Q: The target is E285, a bacterial protein.
Target sequence: MNGIKALAASLNDLHQQMVLAYTPIVQDIIQSGSQDVQEIEHTLDHLLTCAGHPQGLLLFKSLCRHYYGIDPAAAAQHVHFYREWYEDQESEVRRSG
Starting minibinder, 65 residues: SRRERRRIIRELLETVEQMQRIVEALEERRERRGGSGRSERPREMMRSLAESLSRLKRELRAALA

Backbone model:
């Protein structure tokens, strides 16, 4: 009888696990002042999978701000990518193009 | 009700499929950058996520049948 609720909880658990795993990683990058572009880009890509969740979005924004101080054009591209996945209005316009 | 149950399952499926599409796009982007890095931990997390999404999708589809 509660199979659907268990499935929904499993999806929420996936989001929560991603946020918990990446919180210390993002904090370490920012606190150390890391300029390791490969690591930062990889972390931003992974954060995108949970950026639909408020806590995931906070991590994503924090790292984008850090990355903006290193390569503003690359950081802007990650923000654009987030918008394409999570803001449907622009997807409809692009579909017609 | 049965109609309400099916709607909830479809909404969960849409979310899982969106996450799968994001994972696939990230894999394509990684290959373009020559993803030969020694980033074992983030790669393991992405693989685990992909496996969990596939399992959940299969269970949701079975529940819809």
């Amino acid at each position: 009888m509660n199979g659907i609720k268990a499935l929904a909880a499993s999806l929420n658990d996936l989001h929560q696990q991603m946020v918990l795993a990446y919180t210390p990683i993002v904090q370490d990058i920012i606190q150390s002042g890391s300029q390791d572009v490969q690591e930062i880009e990889h972390t931003l890509d992974h954060l995108l999978t949970c950026a639909g969740h408020p806590q995931g979005l906070l991590l994503f924004k924090s790292l984008c701000r850090h990355y903006y101080g290193i390569d503003p054009a690359a950081a802007a591209q990650h923000v654009h990518f987030y918008r394409e996945w999570y803001e449907d209005q622009e997807s409809e316009v692009r579909r017609s193009g | 009700s049965r109609r309400e149950r099916r709607r909830i399952i479809r909404e969960l499926l849409e979310t899982v499929e969106q996450m799968q599409r994001i994972v696939e796009a990230l894999e394509e982007r990684r290959e373009r950058r020559g993803g030969s890095g020694r980033s074992e931990r983030p790669r393991e997390m992405m693989r685990s996520l992909a496996e969990s999404l596939s399992r959940l999708k299969r269970e949701l589809r079975a529940a819809l049948a």
Structures and binding effects alike are computed here, judged by a model's scoring of the interface, and nothing is measured. First mutant: Leu12 to Met and Arg21 to Trp in the binder's helix 1, with Pro42 to Val in helix 2. The starting design has no reliably placed pose, so no old contacts can be named. Would ordering it give me a better predicted binder than I have now?

A: No, an equivalent one by prediction, so the starting design stays the baseline. The mutant has no dependable pose either, so the contacts can't say why three swaps leave the prediction level.

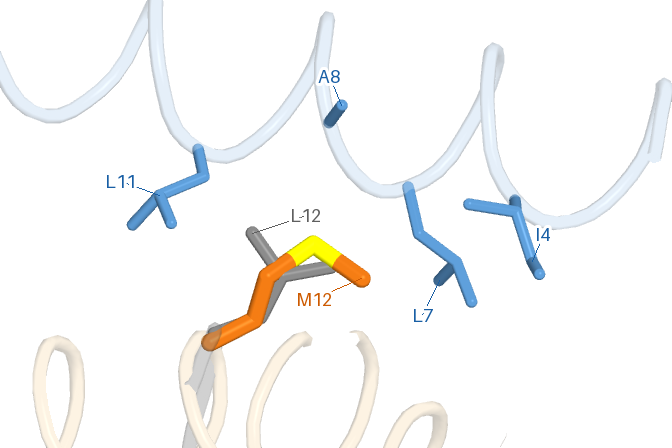
Leu12 to Met, with the old side chain gray, the new one orange and target residues Ile4, Leu7, Ala8 and Leu11 blue. Here and below, any dashes link polar atoms that lie close in one sampled model; the text follows the consensus of the predictions, so the two can differ.

Q: Next, Pro42 to Thr alone, near the start of helix 2. The old proline again has no trustworthy contacts. Should this swap go into the affinity-maturation round?

A: Optional; predicted binding seems unaffected, and the baseline stands. The model still can't place the binder with confidence, so what threonine does at the target remains open.

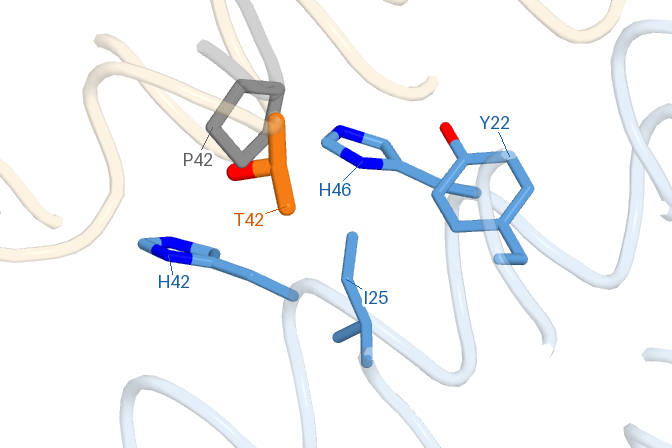
Pro42 to Thr, with target residues Tyr22, Ile25, His42 and His46.

Q: Now Arg30 to Asp, late in helix 1, together with Met46 to Leu in helix 2. Neither old residue has a reliable contact. Tell me plainly whether the pair helps or harms predicted binding.

A: It helps, by a plain margin, and both swaps join the baseline. The pose is now confident: Asp30 lightly touches the target's His42 and His46, and Leu46 rests against His46. An acid probably suits a histidine-rich patch better than arginine does, though the two swaps aren't separated.

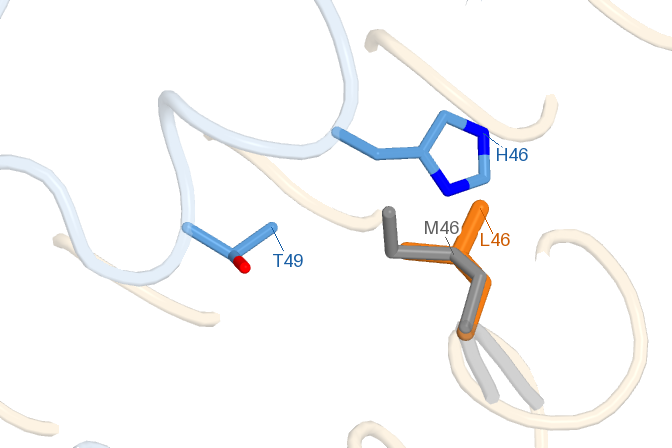
Met46 to Leu, with target residues His46 and Thr49.

Q: On that baseline, Arg5 to Tyr near the start of helix 1 and Glu59 to Val near the end of helix 2. Arg5 lies against the target's Ile4, and Glu59 against its Leu7. Does this mutant disrupt the predicted association?

A: Yes, it is heavily disrupted in the prediction, and the baseline is unchanged. The confident pose is lost, so there are no new contacts to compare. Both swaps remove a charge, but nothing shows which one matters, or why.

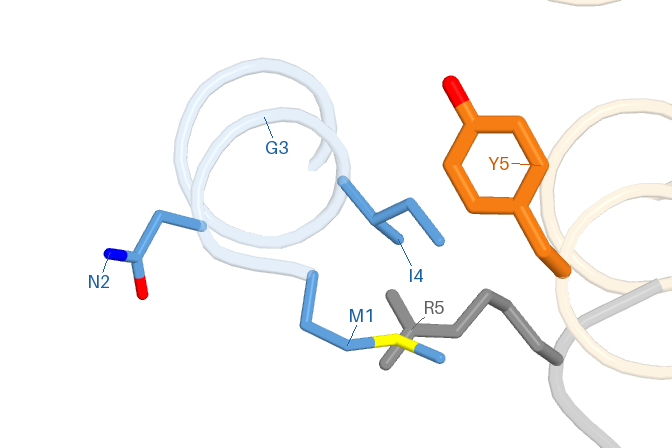
Arg5 to Tyr, with target residues Met1, Asn2, Gly3 and Ile4.

Q: Three swaps in helix 2: Ser52 to Asn, Leu53 to Val and Leu56 to His. Ser52 and Leu53 both touch the target's Leu14, while Leu56 covers Leu7, Ser10 and Leu11. Should this mutant be considered a predicted downgrade from the baseline?

A: Yes, a large downgrade, and it isn't kept. The model no longer places the binder confidently. Putting polar histidine where leucine met leucines is a likely contributor, but the three swaps can't be told apart.

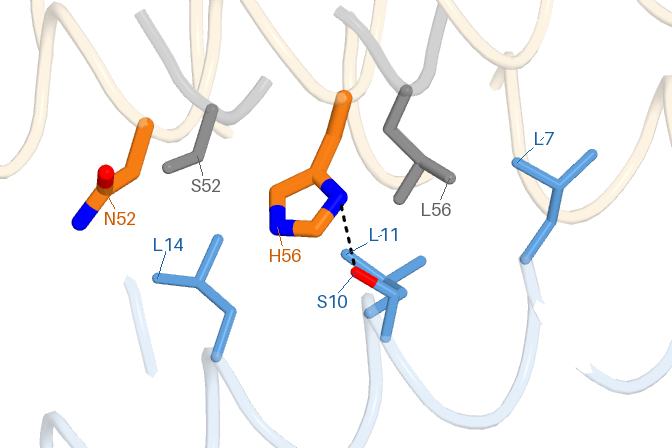
Leu56 to His and Ser52 to Asn, with target residues Leu7, Ser10, Leu11 and Leu14.

Q: Gln18 to Arg, mid-helix 1. The glutamine's side chain hydrogen-bonds to the backbone of the target's Trp85 and lies against Tyr86. Would ordering this give me a better predicted binder than I have now?

A: Yes, a much better one by prediction, and Arg18 enters the baseline. Its listed contacts are the same as glutamine's, so they don't explain the gain. Arginine's positive charge may suit this stretch, since the target's Glu87 and Asp88 come next in sequence.

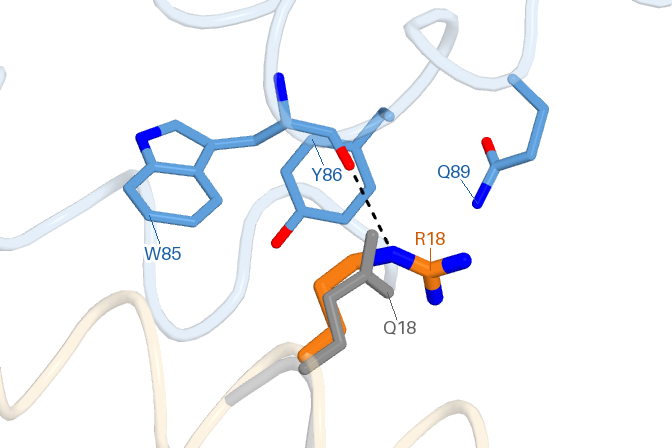
Gln18 to Arg, with target residues Trp85, Tyr86 and Gln89.

Q: Leu49 to Phe, in the middle of helix 2. The leucine sits against the target's Met18 and Thr49. Should this swap go into the affinity-maturation round?

A: No; it seems to undermine predicted binding badly, and Leu49 stays. Phenylalanine keeps both contacts and adds Leu14, while the binder's Met19 gains Leu11. More contacts don't mean a better prediction here; the ring may simply be too bulky for the space.

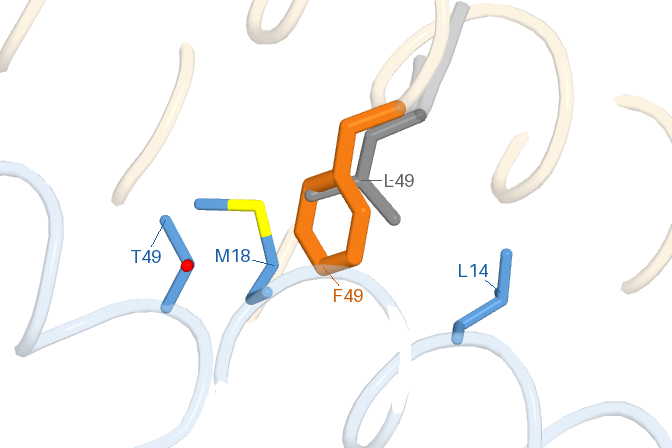
Leu49 to Phe, with target residues Leu14, Met18 and Thr49.

Q: The same position again, Leu49 to Arg, this time with Glu59 to Asp. Leu49 touches Met18 and Thr49 of the target, and Glu59 touches Leu7. Tell me plainly whether this helps or harms predicted binding.

A: It harms it, by a large margin, so the baseline holds. Arg49 keeps Met18 but loses Thr49, and Asp59 still reaches Leu7. Elsewhere, Met19 gains Leu11 and Ala25 loses Trp85. A charge probably sits poorly against this largely greasy surface, though Glu59 to Asp may share the blame.

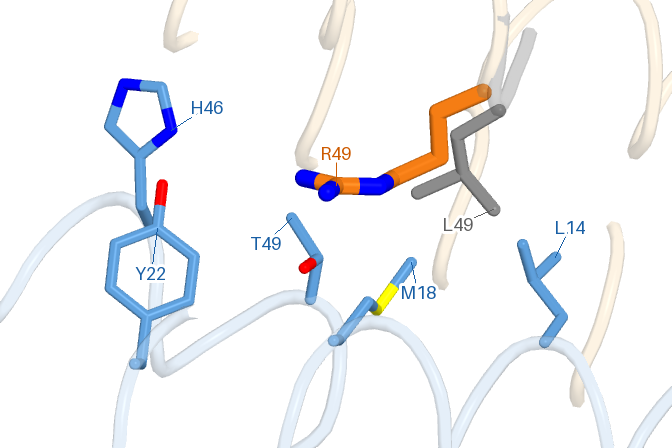
Leu49 to Arg, with target residues Leu14, Met18, Tyr22, His46 and Thr49.

Q: Leu26 to Thr, in the second half of helix 1, plus Gly37 to Pro at the start of helix 2. Leu26 lies against the target's Asp45 and His46; Gly37 has no lasting contact with it. Does this mutant disrupt the predicted association?

A: No, the association is promoted in the prediction, plainly so, and both swaps are carried forward. Thr26 keeps both neighbors and adds a side-chain hydrogen bond to Asp45's backbone, while Asp30 now hydrogen-bonds to His46. A small polar residue likely suits this polar edge better than leucine. Pro37 still makes no lasting contact, and its share is unknown.

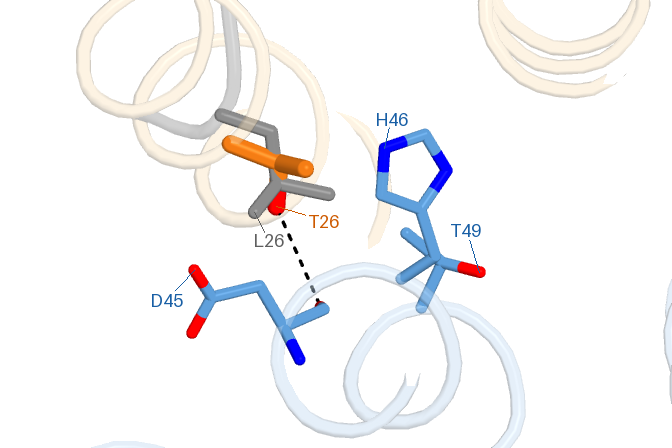
Leu26 to Thr, with target residues Asp45, His46 and Thr49.

Q: Leu49 to Gln. In the current baseline, Leu49 touches the target's Leu14, Met18 and Thr49. Should this mutant be considered a predicted downgrade?

A: Yes, a large one, and leucine stays. Gln49 keeps Leu14 and Met18 but loses Thr49; Met19 gains Leu11, and Leu56 lets go of Leu7. Glutamine is close to leucine in size, so its polarity is the likelier problem.

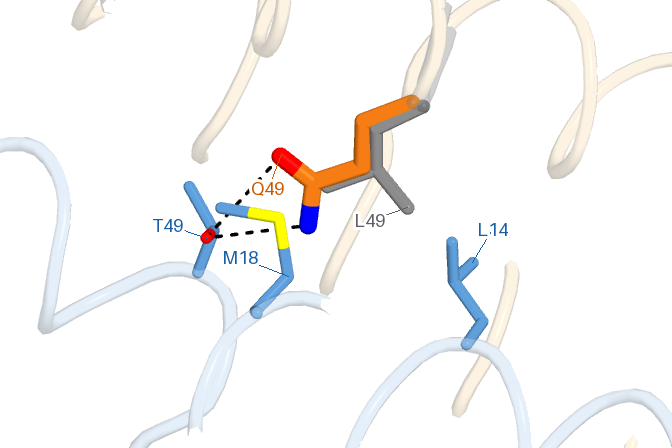
Leu49 to Gln, with target residues Leu14, Met18 and Thr49.

Q: Ser52 to Gly by itself, in helix 2, where the serine sits against the target's Leu14. Would ordering this give me a better predicted binder than I have now?

A: No, an equivalent one by prediction, and the baseline keeps its serine. Gly52 has only a faint brush with Leu14. Elsewhere, Leu12 gains Leu7 and Met45 gains Gln17, while Val16 loses Leu11. Those changes may roughly cancel out.

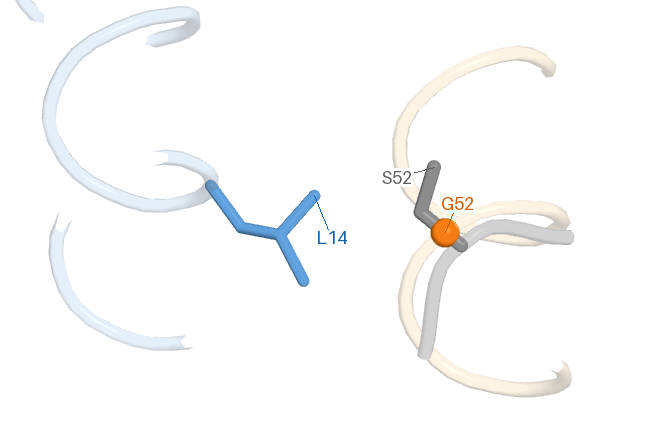
Ser52 to Gly, with target residue Leu14.

Q: Asp30 to Lys in helix 1 with Met45 to Phe in helix 2. Asp30 hydrogen-bonds to the target's His42 and His46, and Met45 lies against Ala21 and Tyr22. Should these go into the affinity-maturation round?

A: No; they seem to undermine predicted binding severely, and neither is kept. Lys30 keeps a hydrogen bond to His42 and touches Asp45, but loses His46. Phe45 reaches Met18, Tyr22 and His46 instead of Ala21. Thr26 also loses His46, and Arg29 loses Asp45. A base probably suits the histidines less than an acid, but Phe45 may matter too.

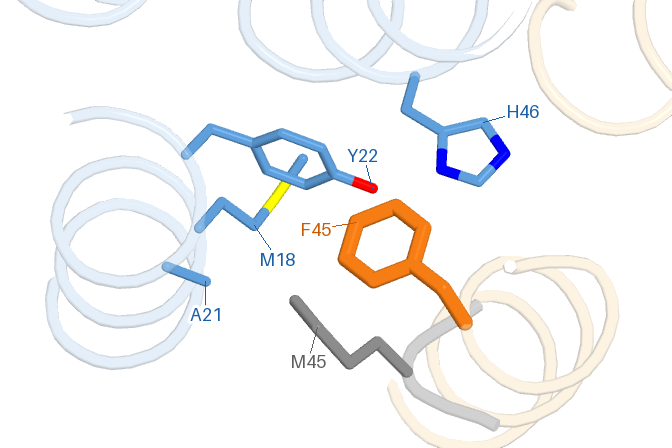
Met45 to Phe, with target residues Met18, Ala21, Tyr22 and His46.

Q: Arg21 to Tyr in helix 1 and Leu53 to Val in helix 2. Arg21 lies against the target's Trp85, and Leu53 against Leu14. Tell me plainly whether this pair helps or harms predicted binding.

A: It harms it greatly, and the baseline stands. No dependable pose remains, so the new contacts can't be read. Valine is smaller than leucine and may fill the space by Leu14 less well, but the loss can't be pinned on either swap.

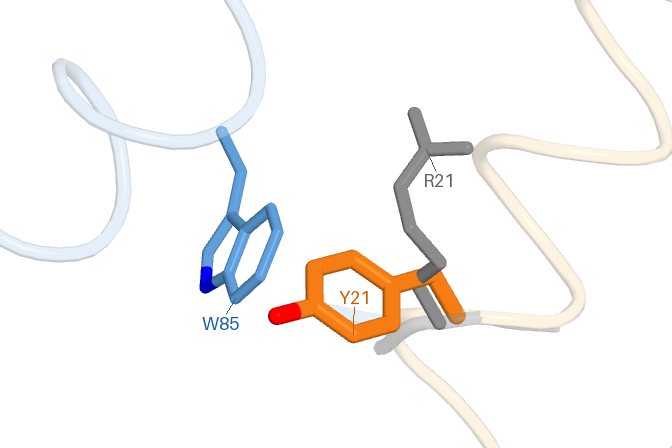
Arg21 to Tyr, with target residue Trp85.

Q: Arg38 to Pro, early in helix 2, and Leu56 to Phe further along it. Arg38 has no steady contact with the target; Leu56 covers Leu7, Ser10 and Leu11. Does this mutant disrupt the predicted association?

A: Yes, severely by prediction, and neither swap is adopted. The confident pose disappears again. Phenylalanine is greasy like leucine but bulkier, so size may be the trouble at position 56, unless the proline is responsible.

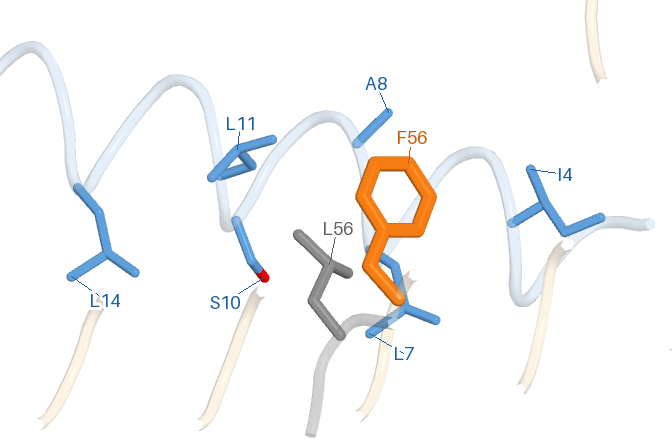
Leu56 to Phe, with target residues Ile4, Leu7, Ala8, Ser10, Leu11 and Leu14.

Q: Ile22 to Ala, mid-helix 1, with Ser52 to Gly again. Ile22 touches the target's Leu48, Thr49, Trp85 and Tyr86; Ser52 touches Leu14. Should this be considered a predicted downgrade?

A: Yes, a large one, and the baseline is unchanged. Ala22 only grazes Thr49, Gly52 only grazes Leu14, and the whole pose shifts. Since Ser52 to Gly alone is predicted neutral on this same baseline, the loss most likely comes from Ile22, whose larger greasy side chain alanine can't replace.

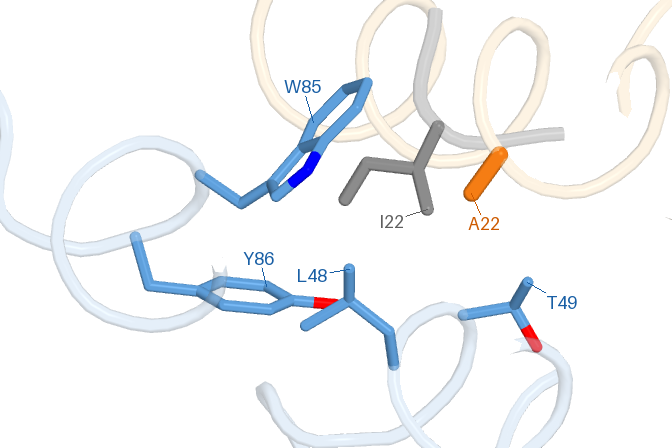
Ile22 to Ala, with target residues Leu48, Thr49, Trp85 and Tyr86.

Q: Arg5 to Glu in helix 1, with Pro42 to Thr and Ser52 to Gly in helix 2. Arg5 touches the target's Ile4, Pro42 lightly meets Tyr22, His42 and His46, and Ser52 touches Leu14. Would ordering this give me a better predicted binder than I have now?

A: Yes, a plainly better one by prediction, and all three swaps are kept. Glu5 touches Met1 as well as Ile4. Thr42 lies against Tyr22 and hydrogen-bonds to His42, something proline's side chain can't do. Gly52 barely meets Leu14. The gain may owe something to Thr42, but the trio isn't separated.

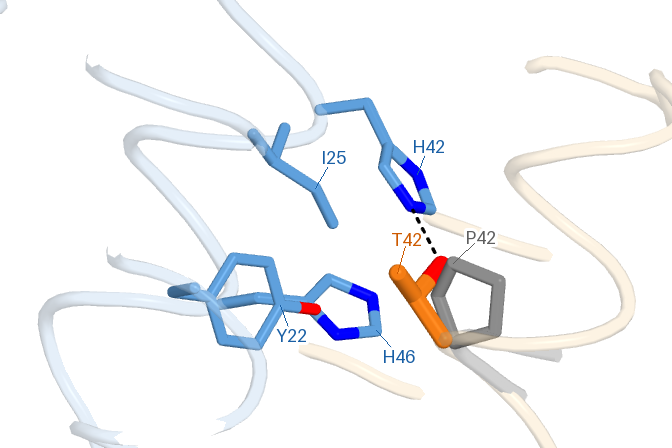
Pro42 to Thr, with target residues Tyr22, Ile25, His42 and His46.

Q: Which design is the overall best, then?

A: This last mutant, predicted to bind far better than the starting design.
Final sequence: SRREERRIIRELLETVERMQRIVEATEERDERRGGSPRSERTREMLRSLAEGLSRLKRELRAALA

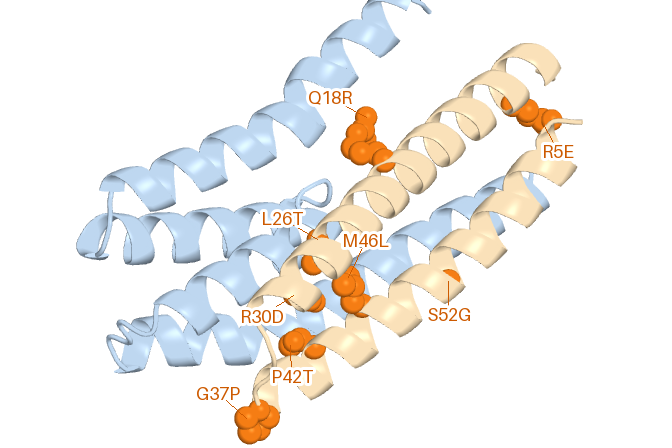
The whole final complex, target pale blue and binder pale orange, with side chains that differ from the start as orange spheres.

Q: So what does this target want from a binder?

A: The predictions favor two helices with a greasy core and a polar, charged rim. In the core, Leu49 meets the target's Leu14, Met18 and Thr49, and phenylalanine or glutamine alone there is predicted to be far worse. Ile22, set among Leu48, Thr49, Trp85 and Tyr86, should stay large and greasy. Leu53 and Leu56, against the target's Leu7 to Leu14 stretch, are best left as leucine, though their replacements were only tried in company.

Around the histidines, the predictions favor an acid at position 30 and small, hydrogen-bonding threonines at 26 and 42, with the caution that each arrived alongside other swaps. Arginine at 18, beside Trp85 and Tyr86, has the clearest support, as it was swapped alone. Arg29 and Arg33 form modelled salt bridges with the target's acids, Asp45 for both and Glu41 for Arg33, as does Arg38 with Asp28 and Glu39; keeping them seems sensible. Position 52 tolerates serine or glycine.

What to avoid, by prediction, is polar or oversized side chains in the leucine core, shrinking Ile22, and judging a swap by its number of contacts: Phe49 gains one and still does far worse.